Engineer: How does a small protein grip a helical surface where greasy side chains lie among charged and polar ones? It has to cover the former without leaving the latter short of partners. Our target is an LXG domain-containing protein from Lacticaseibacillus, and the design is a 63-residue minibinder.

Target sequence: MSTLSSTTTTNSIQPLAHSLERLLIFKEVFAQHIQTCENIITGNCLARDTLADLKNYFARNLDHFNPFVQSLCAVPVPVRYQRDLEKIVMAVTRYRNAIEDIIEAIDAAAVDQVTFRMGVKQSRALDWVDGAYIDQLRLADGQFGYCSMVG

Starting binder: RRYRILIKFVRALWNLERNGKKDKKVDLSKFDFSEDEKDLKELLEELQKMSVDKAFEIIIDIP

Predicted complex (target, then binder):
């Protein structure tokens, strides 16, 4: 892979940081679908979409998320971040499975509320990956050479 | 950067939809677009002409 592009770098955190920014967009979109489902359950949704429509759109967004997760697993990172990447991949995999469970809880006639609530709880496995975390990764990467003088 | 604008837009758009205000548009004048984000502003203007679900599909495909 690196032999196909002379401008690709494996010594920068930026490829991971950019992938995590895209992850935050997915998280927001899925959070909005979850909120719509909650509102339908409680009768507080004024939108005209059916549960079948919600399930369909949610599932289509998951179809885009699946290849993104695969690309995240292969993101090049500096060696000092390899364990961070492993933790992120584990959390994202649990998150993806939670989204699948949520979608399966939705049926045209009704939501399986036990399965839905369990999936929402499990989707929180990725809460720690946020904008502040991405900012900290970039800051730490910029300080690597500086910190080596200390140690 | 651009992702923060997209997240803000997603939240604003869904808030209108859930409150039965889908004939209203997100007020993009409250967004802080830099000069190199003019294409993003134009995209968001086009997304407001679509269903919320179609707009989400497009947003998650932005590289």
């Amino acid at each position: 892979m690196s032999t196909l592009s002379s401008t690709t770098t494996t010594n920068s955190i930026q490829p991971l940081a950019h992938s995590l920014e895209r992850l935050l967009i997915f998280k927001e979109v899925f959070a909005q679908h979850i909120q719509t489902c909650e509102n339908i359950i409680t009768g507080n949704c004024l939108a005209r979409d059916t549960l079948a429509d919600l399930k369909n759109y949610f599932a289509r967004n998951l179809d885009h998320f699946n290849p993104f997760v695969q690309s995240l697993c292969a993101v090049p990172v500096p060696v000092r971040y390899q364990r961070d990447l492993e933790k992120i991949v584990m959390a994202v995999t649990r998150y993806r499975n939670a989204i699948e469970d949520i979608i399966e809880a939705i049926d045209a006639a009704a939501v399986d509320q036990v399965t839905f609530r369990m999936g929402v709880k499990q989707s929180r496995a990725l809460d720690w990956v946020d904008g502040a975390y991405i900012d900290q990764l970039r800051l730490a990467d910029g300080q690597f050479g500086y910190c080596s003088m200390v140690g | 950067r651009r992702y923060r604008i997209l997240i803000k837009f997603v939240r604003a758009l869904w808030n209108l939809e859930r409150n039965g205000k889908k004939d209203k548009k997100v007020d993009l004048s409250k967004f802080d677009f830099s000069e190199d984000e003019k294409d993003l502003k134009e995209l968001l203007e086009e997304l407001q002409k679509m269903s919320v679900d179609k707009a989400f599909e497009i947003i998650i495909d932005i590289p």

Analyst: All the structures and binding effects here come from computation rather than measurement. The binder meets the target with helices 1 and 3. Each mutant is built on the current lead and compared with it.

Engineer: Does Ile62 to Met, in the binder's tail, cost us any predicted binding?

Analyst: Yes, some is lost. Ile62 makes a backbone hydrogen bond to target Arg22, whereas Met only grazes that residue. An unbranched, flexible side chain may hold the tail less steadily.

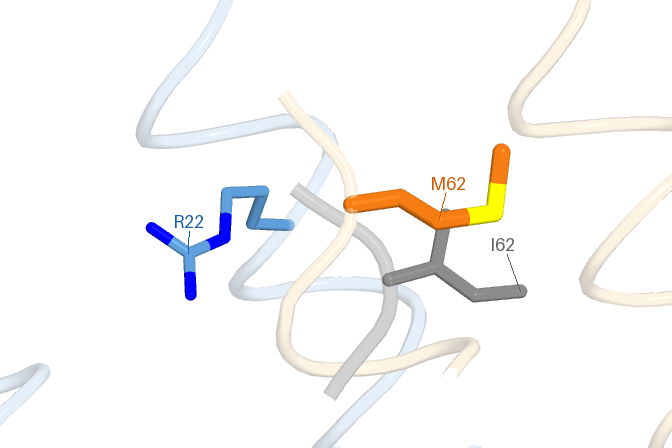
Ile62 to Met beside target Arg22, with the old side chain gray, the new one orange and target residues blue. Only one of the repeated predictions is pictured each time, with dashes for its possible hydrogen bonds; the text counts only contacts that most of the models share.

Engineer: Is the mutant with Leu6 to Lys, Glu57 to Lys, Ile60 to Met and Ile62 to Leu predicted to be a stronger binder or a weaker one?

Analyst: A weaker one. Lys6 still lies against target Ile25, but Lys57 gives up the salt bridge to target Arg60. Met60 trades target Val29, Asn61 and His64 for Ile25, and Leu62 has no lasting contact. The blame cannot be pinned on one substitution.

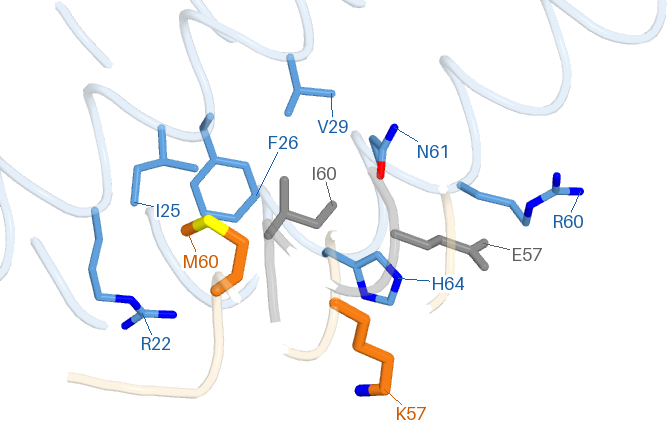
Ile60 to Met and Glu57 to Lys, with target Phe26, Arg60 and His64.

Engineer: Does Val10 to Arg, in helix 1, reduce the computed affinity?

Analyst: Yes, sharply. Val10 rests against target Glu28, and the mutant has no reliable bound structure. Arg could in principle pair with that glutamate, but it is probably too long for the space.

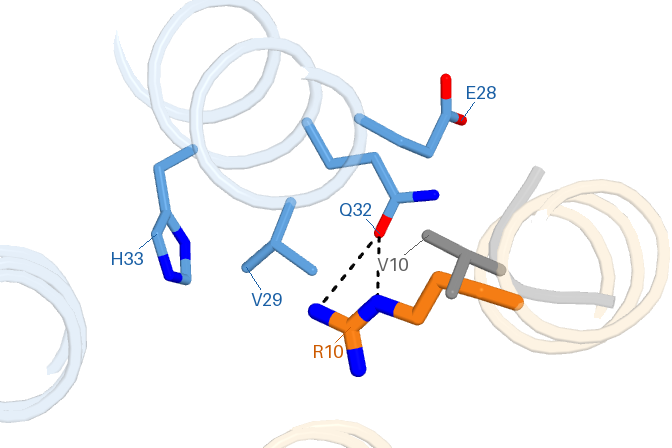
Val10 to Arg among target Glu28, Val29, Gln32 and His33.

Engineer: True or false: combining Tyr3 to Lys, Arg4 to Asn, Ile7 to His and Arg18 to Leu would boost predicted affinity.

Analyst: False; it falls steeply. In the current lead, Tyr3 and Ile7 cover target Leu24 and Ile25, Arg4 pairs with target Asp135, and Arg18 touches target Gln35. The mutant cannot be placed with confidence. Putting polar groups over that hydrophobic patch is one plausible cause.

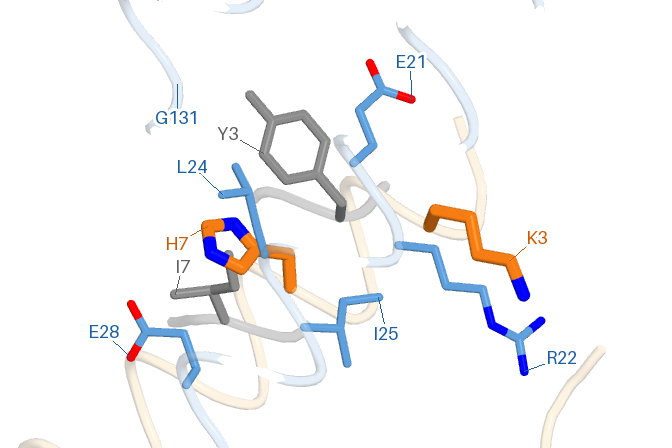
Ile7 to His and Tyr3 to Lys near target Glu21, Leu24 and Ile25.

Engineer: Does Arg18 to Met weaken the modelled interaction?

Analyst: No, it tightens, and this becomes the current lead. Position 18, late in helix 1, shifts from target Gln35 to Thr36, while binder Trp14 gains packing against target His33 and Leu54. Better seating of that ring may outweigh the loss of binder Glu57's salt bridge to target Arg60.

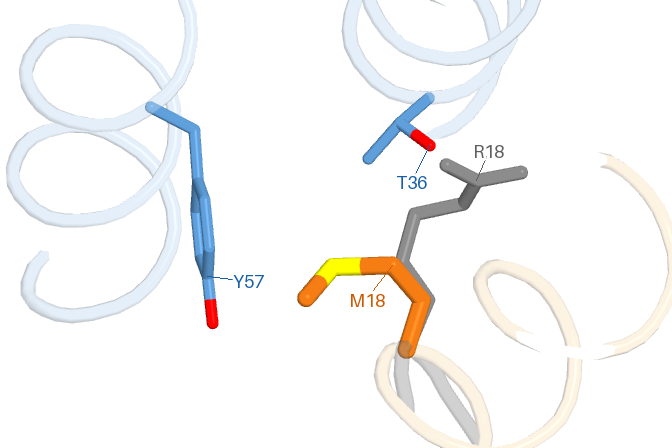
Arg18 to Met near target Thr36 and Tyr57, with the old binder laid onto the new pose.

Engineer: Does Arg11 to Tyr cost us anything in predicted binding?

Analyst: Yes, a great deal. Arg11, midway along helix 1, forms a salt bridge with target Glu28 and leans on target Gln32. Tyr keeps the packing but has no positive charge to offer, which likely explains the loss.

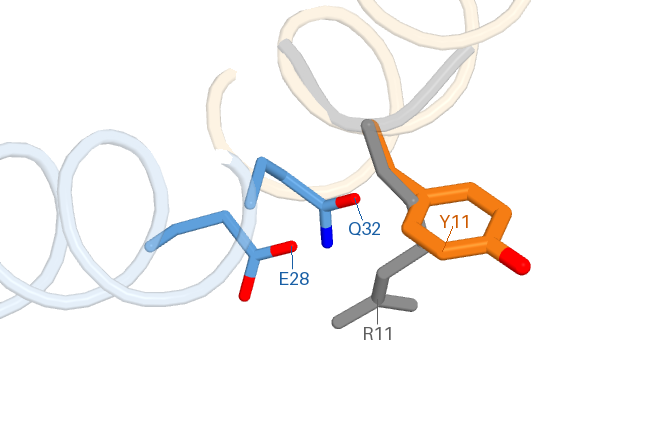
Arg11 to Tyr with target Glu28 and Gln32.

Engineer: Take Tyr3 to Val, Leu6 to Met, Phe56 to Thr and Glu57 to Thr together. Should we expect a stronger binder or a weaker one?

Analyst: A far weaker one, by prediction. Val3 no longer reaches target Leu24, although Met6 and Thr56 still touch target Ile25 and Val29, and Thr57 hydrogen-bonds to target Asn61. Removing two aromatic rings probably buries less surface, but their separate effects are unknown.

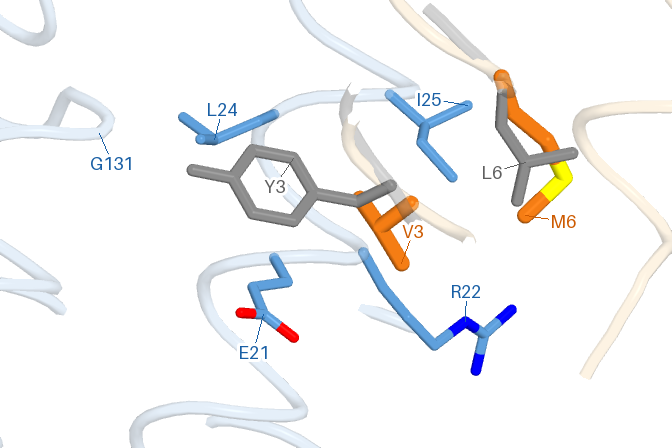
Tyr3 to Val and Leu6 to Met with target Glu21, Leu24 and Ile25.

Engineer: Do Ile7 to Tyr, Val10 to Met, Arg11 to His and Trp14 to Asn jointly reduce the modelled affinity?

Analyst: Yes, severely, and no dependable pose emerges. These substitutions rewrite the middle of helix 1's binding face. Binder Trp14 hydrogen-bonds to the target's Thr36 and Gln32 backbone while nestling against its His33, Leu54 and Tyr57. Asn could hardly fill that space, though any of the four may contribute.

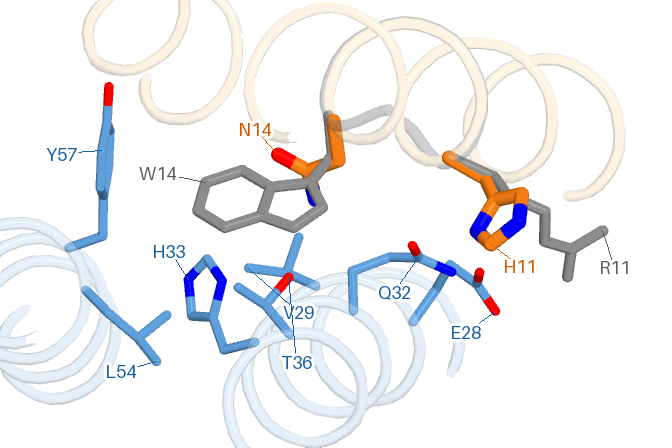
Trp14 to Asn and Arg11 to His, laid onto the earlier design's pose, near target Glu28, Gln32 and Tyr57.

Engineer: True or false: Val10 to Ile would raise the computed affinity.

Analyst: False; it goes down. Both side chains touch target Glu28 and Val29, so the local contacts don't explain it. Farther off, binder Asp61 loses its salt bridge to target Arg22, perhaps because the extra carbon nudges the binder.

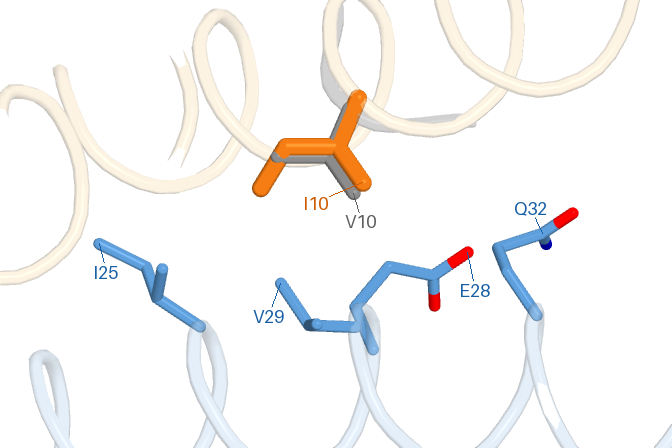
Val10 to Ile beside target Glu28 and Val29.

Engineer: Do Asn15 to Asp, Met18 to Arg, Asp23 to Asn and Val26 to Ile together weaken the predicted interaction?

Analyst: Yes, greatly. Arg18 swaps packing on target Thr36 for hydrogen bonds to target Gln32, and binder Trp14 leaves target Leu54. The binder's Asp15 and loop residues 23 and 26 make no stable contact, but could act through charge or folding.

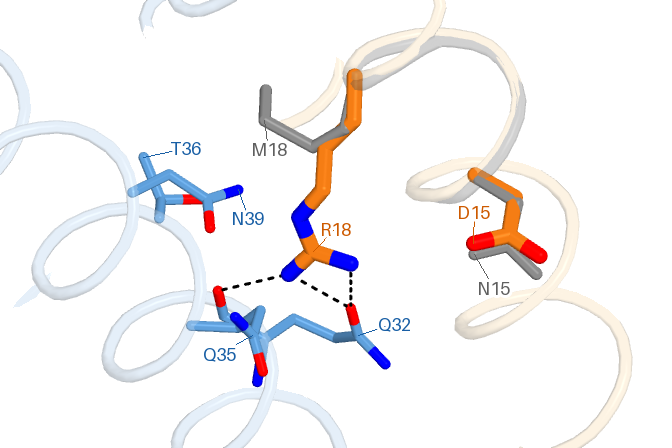
Met18 to Arg and Asn15 to Asp near target Gln32 and Thr36, with the old binder laid onto the new pose.

Engineer: Is there a predicted binding cost to Glu57 to Asn, in helix 3?

Analyst: Yes, there is. Asn keeps Glu's packing against target His64 and even adds a hydrogen bond to it. The negative charge may matter more, with target Arg60 nearby.

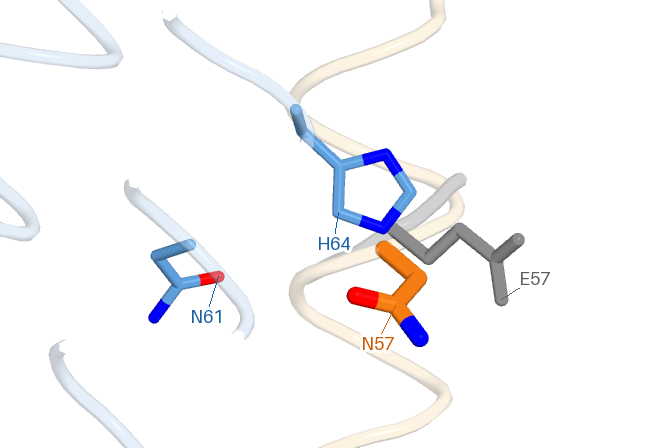
Glu57 to Asn with target Asn61 and His64.

Engineer: Which better describes the Asp61 to Glu mutant in the predictions: stronger than the current lead, or weaker?

Analyst: Neither; it binds about equally, so Asp stays. Either acid, at the end of helix 3, forms the salt bridge to target Arg22, which apparently tolerates the extra length.

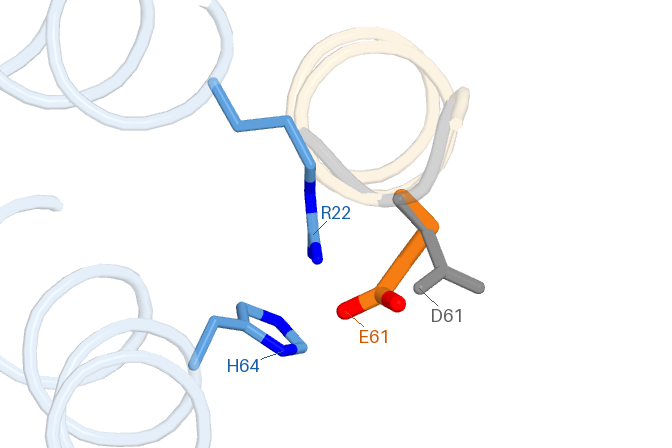
Asp61 to Glu with target Arg22 and His64.

Engineer: Does Arg4 to Lys reduce the expected affinity?

Analyst: No, it stays about level, and Arg is retained. Lys drops the salt bridge from early helix 1 to target Asp135, suggesting that this pair adds little. Salt bridges at an interface's edge often barely beat contact with water.

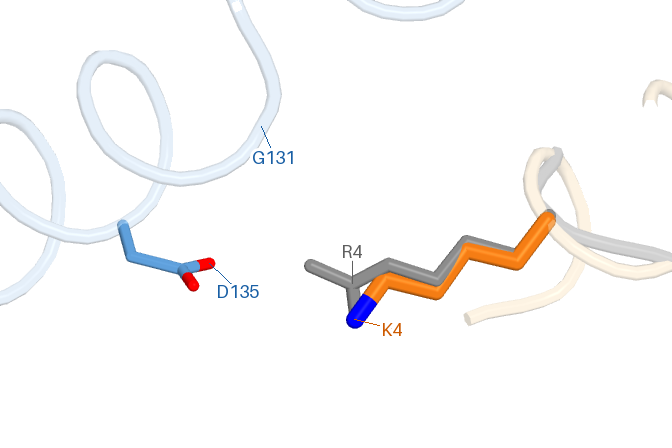
Arg4 to Lys near target Gly131 and Asp135.

Engineer: True or false: Arg11 to Ile would boost the modelled affinity.

Analyst: False; it plunges. Ile touches target Glu28 but cannot pair with its charge, and binder Val10 loses its hold on target Glu28 and Val29. As with Tyr here, packing seems a poor replacement for the salt bridge.

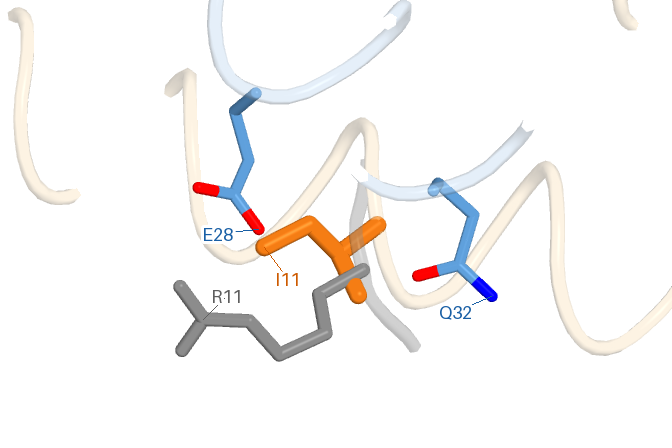
Arg11 to Ile with target Glu28 and Gln32.

Engineer: Does Val10 to Met, on its own, weaken the computed interaction?

Analyst: Yes, it does. Met keeps Val's partners and also reaches target Ile25, but binder Trp14 loses both target Leu54 and its hydrogen bond to the target's Gln32 backbone. The longer side chain may unseat the ring one helical turn away.

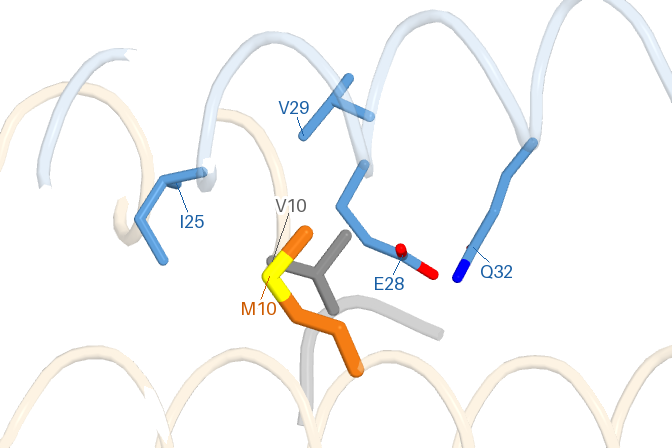
Val10 to Met among target Ile25, Glu28, Val29 and Gln32.

Engineer: Does combining Arg1 to Ser, Leu6 to Lys, Val10 to Ile and Asp61 to Leu cost us predicted binding?

Analyst: No, it gains, and all four pass into the current lead. Position 1 stays clear of the target, Lys6 preserves Leu's contact with target Ile25, and Ile10 keeps target Val29 but leaves Glu28. Leu61 replaces the salt bridge to target Arg22 with a backbone hydrogen bond. These contacts don't explain the gain. Ile10 alone lowers predicted binding, so its companions evidently matter.

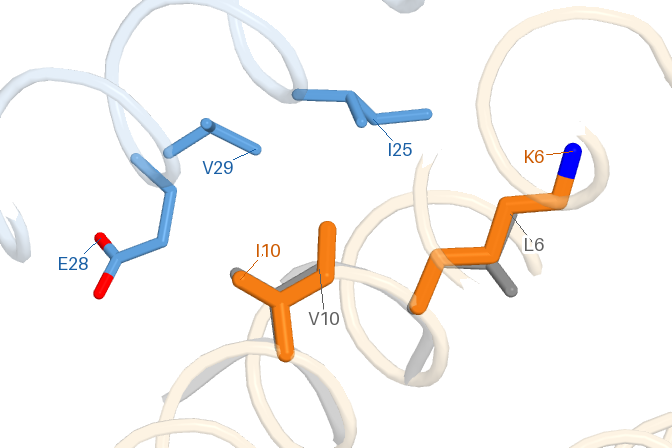
Val10 to Ile and Leu6 to Lys with target Ile25, Glu28 and Val29.

Engineer: On this background, is Met18 to Arg modelled as a stronger binder or a weaker one?

Analyst: Neither; it is roughly equivalent, and Met stays. Arg leaves target Thr36 and only brushes target Asn39 and Leu46, while binder Trp14 exchanges target His33 and Leu54 for Gln35. Met's earlier advantage, and the value of those ring contacts, seem to depend on the surrounding sequence.

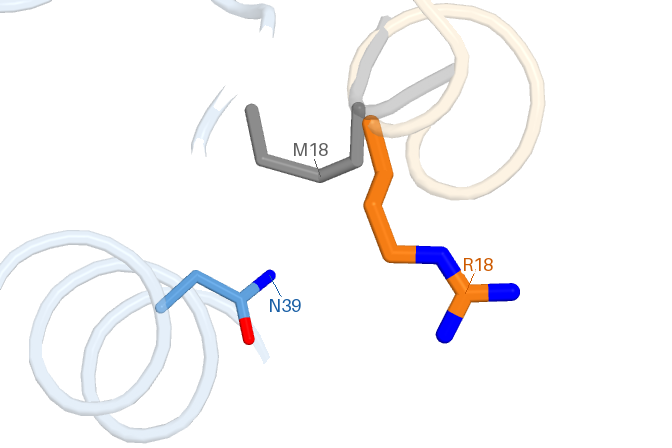
Met18 to Arg near target Asn39, with the old binder laid onto the new pose.

Engineer: Do Tyr3 to Arg, Glu17 to Ala, Val52 to Lys and Glu57 to Lys together reduce predicted affinity?

Analyst: Yes, drastically, leaving no trustworthy pose. In the current lead, Tyr3 covers target Glu21, Leu24 and Ile25, Glu17 and Val52 both engage target Tyr57, and binder Glu57 meets target His64. Disrupted packing and the added positive charge are both possible causes.

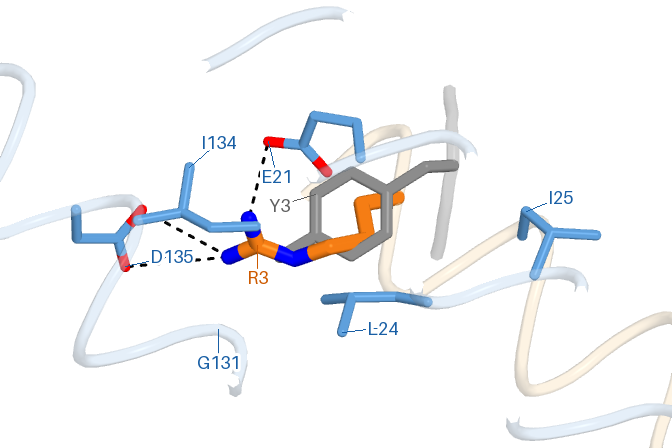
Tyr3 to Arg near target Glu21, Leu24, Ile25 and Asp135.

Engineer: Which design comes out best overall?

Analyst: The one carrying Arg1 to Ser, Leu6 to Lys, Val10 to Ile, Arg18 to Met and Asp61 to Leu. It is predicted to bind far better than the start, with a confidently modelled interface.

Final binder: SRYRIKIKFIRALWNLEMNGKKDKKVDLSKFDFSEDEKDLKELLEELQKMSVDKAFEIIILIP

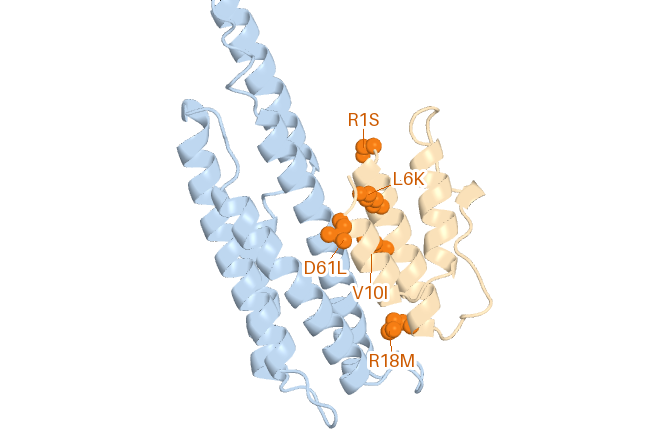
The final complex, with the target pale blue, the binder pale orange and side chains that differ from the start as orange spheres.

Engineer: So what does this target want from a binder?

Analyst: On helix 1, the predictions most clearly favor Arg11, paired with target Glu28, and a compact hydrophobic residue at position 10 against target Val29: Val, or Ile in the final combination. They also favor Tyr3 and Ile7 over target Leu24 and Ile25, and Trp14 beside target Gln32 and Thr36, though these three are only ever changed in groups. Met18 helps in one background and is neutral in another.

On helix 3, the favored design sets hydrophobic Val52, Phe56 and Ile60 against target Tyr57, Val29 and Phe26 respectively, and acidic Asp53 and Glu57 by target Arg60 and His64. In the tail, Ile62 is preferred to Met. Binder positions 4 and 61 tolerate conservative changes.

The predictions argue against long side chains at binder position 10, removing the charge at 11 or 57, and replacing several packing residues at once. An added contact is no guarantee of tighter predicted binding, so check what its neighbors give up.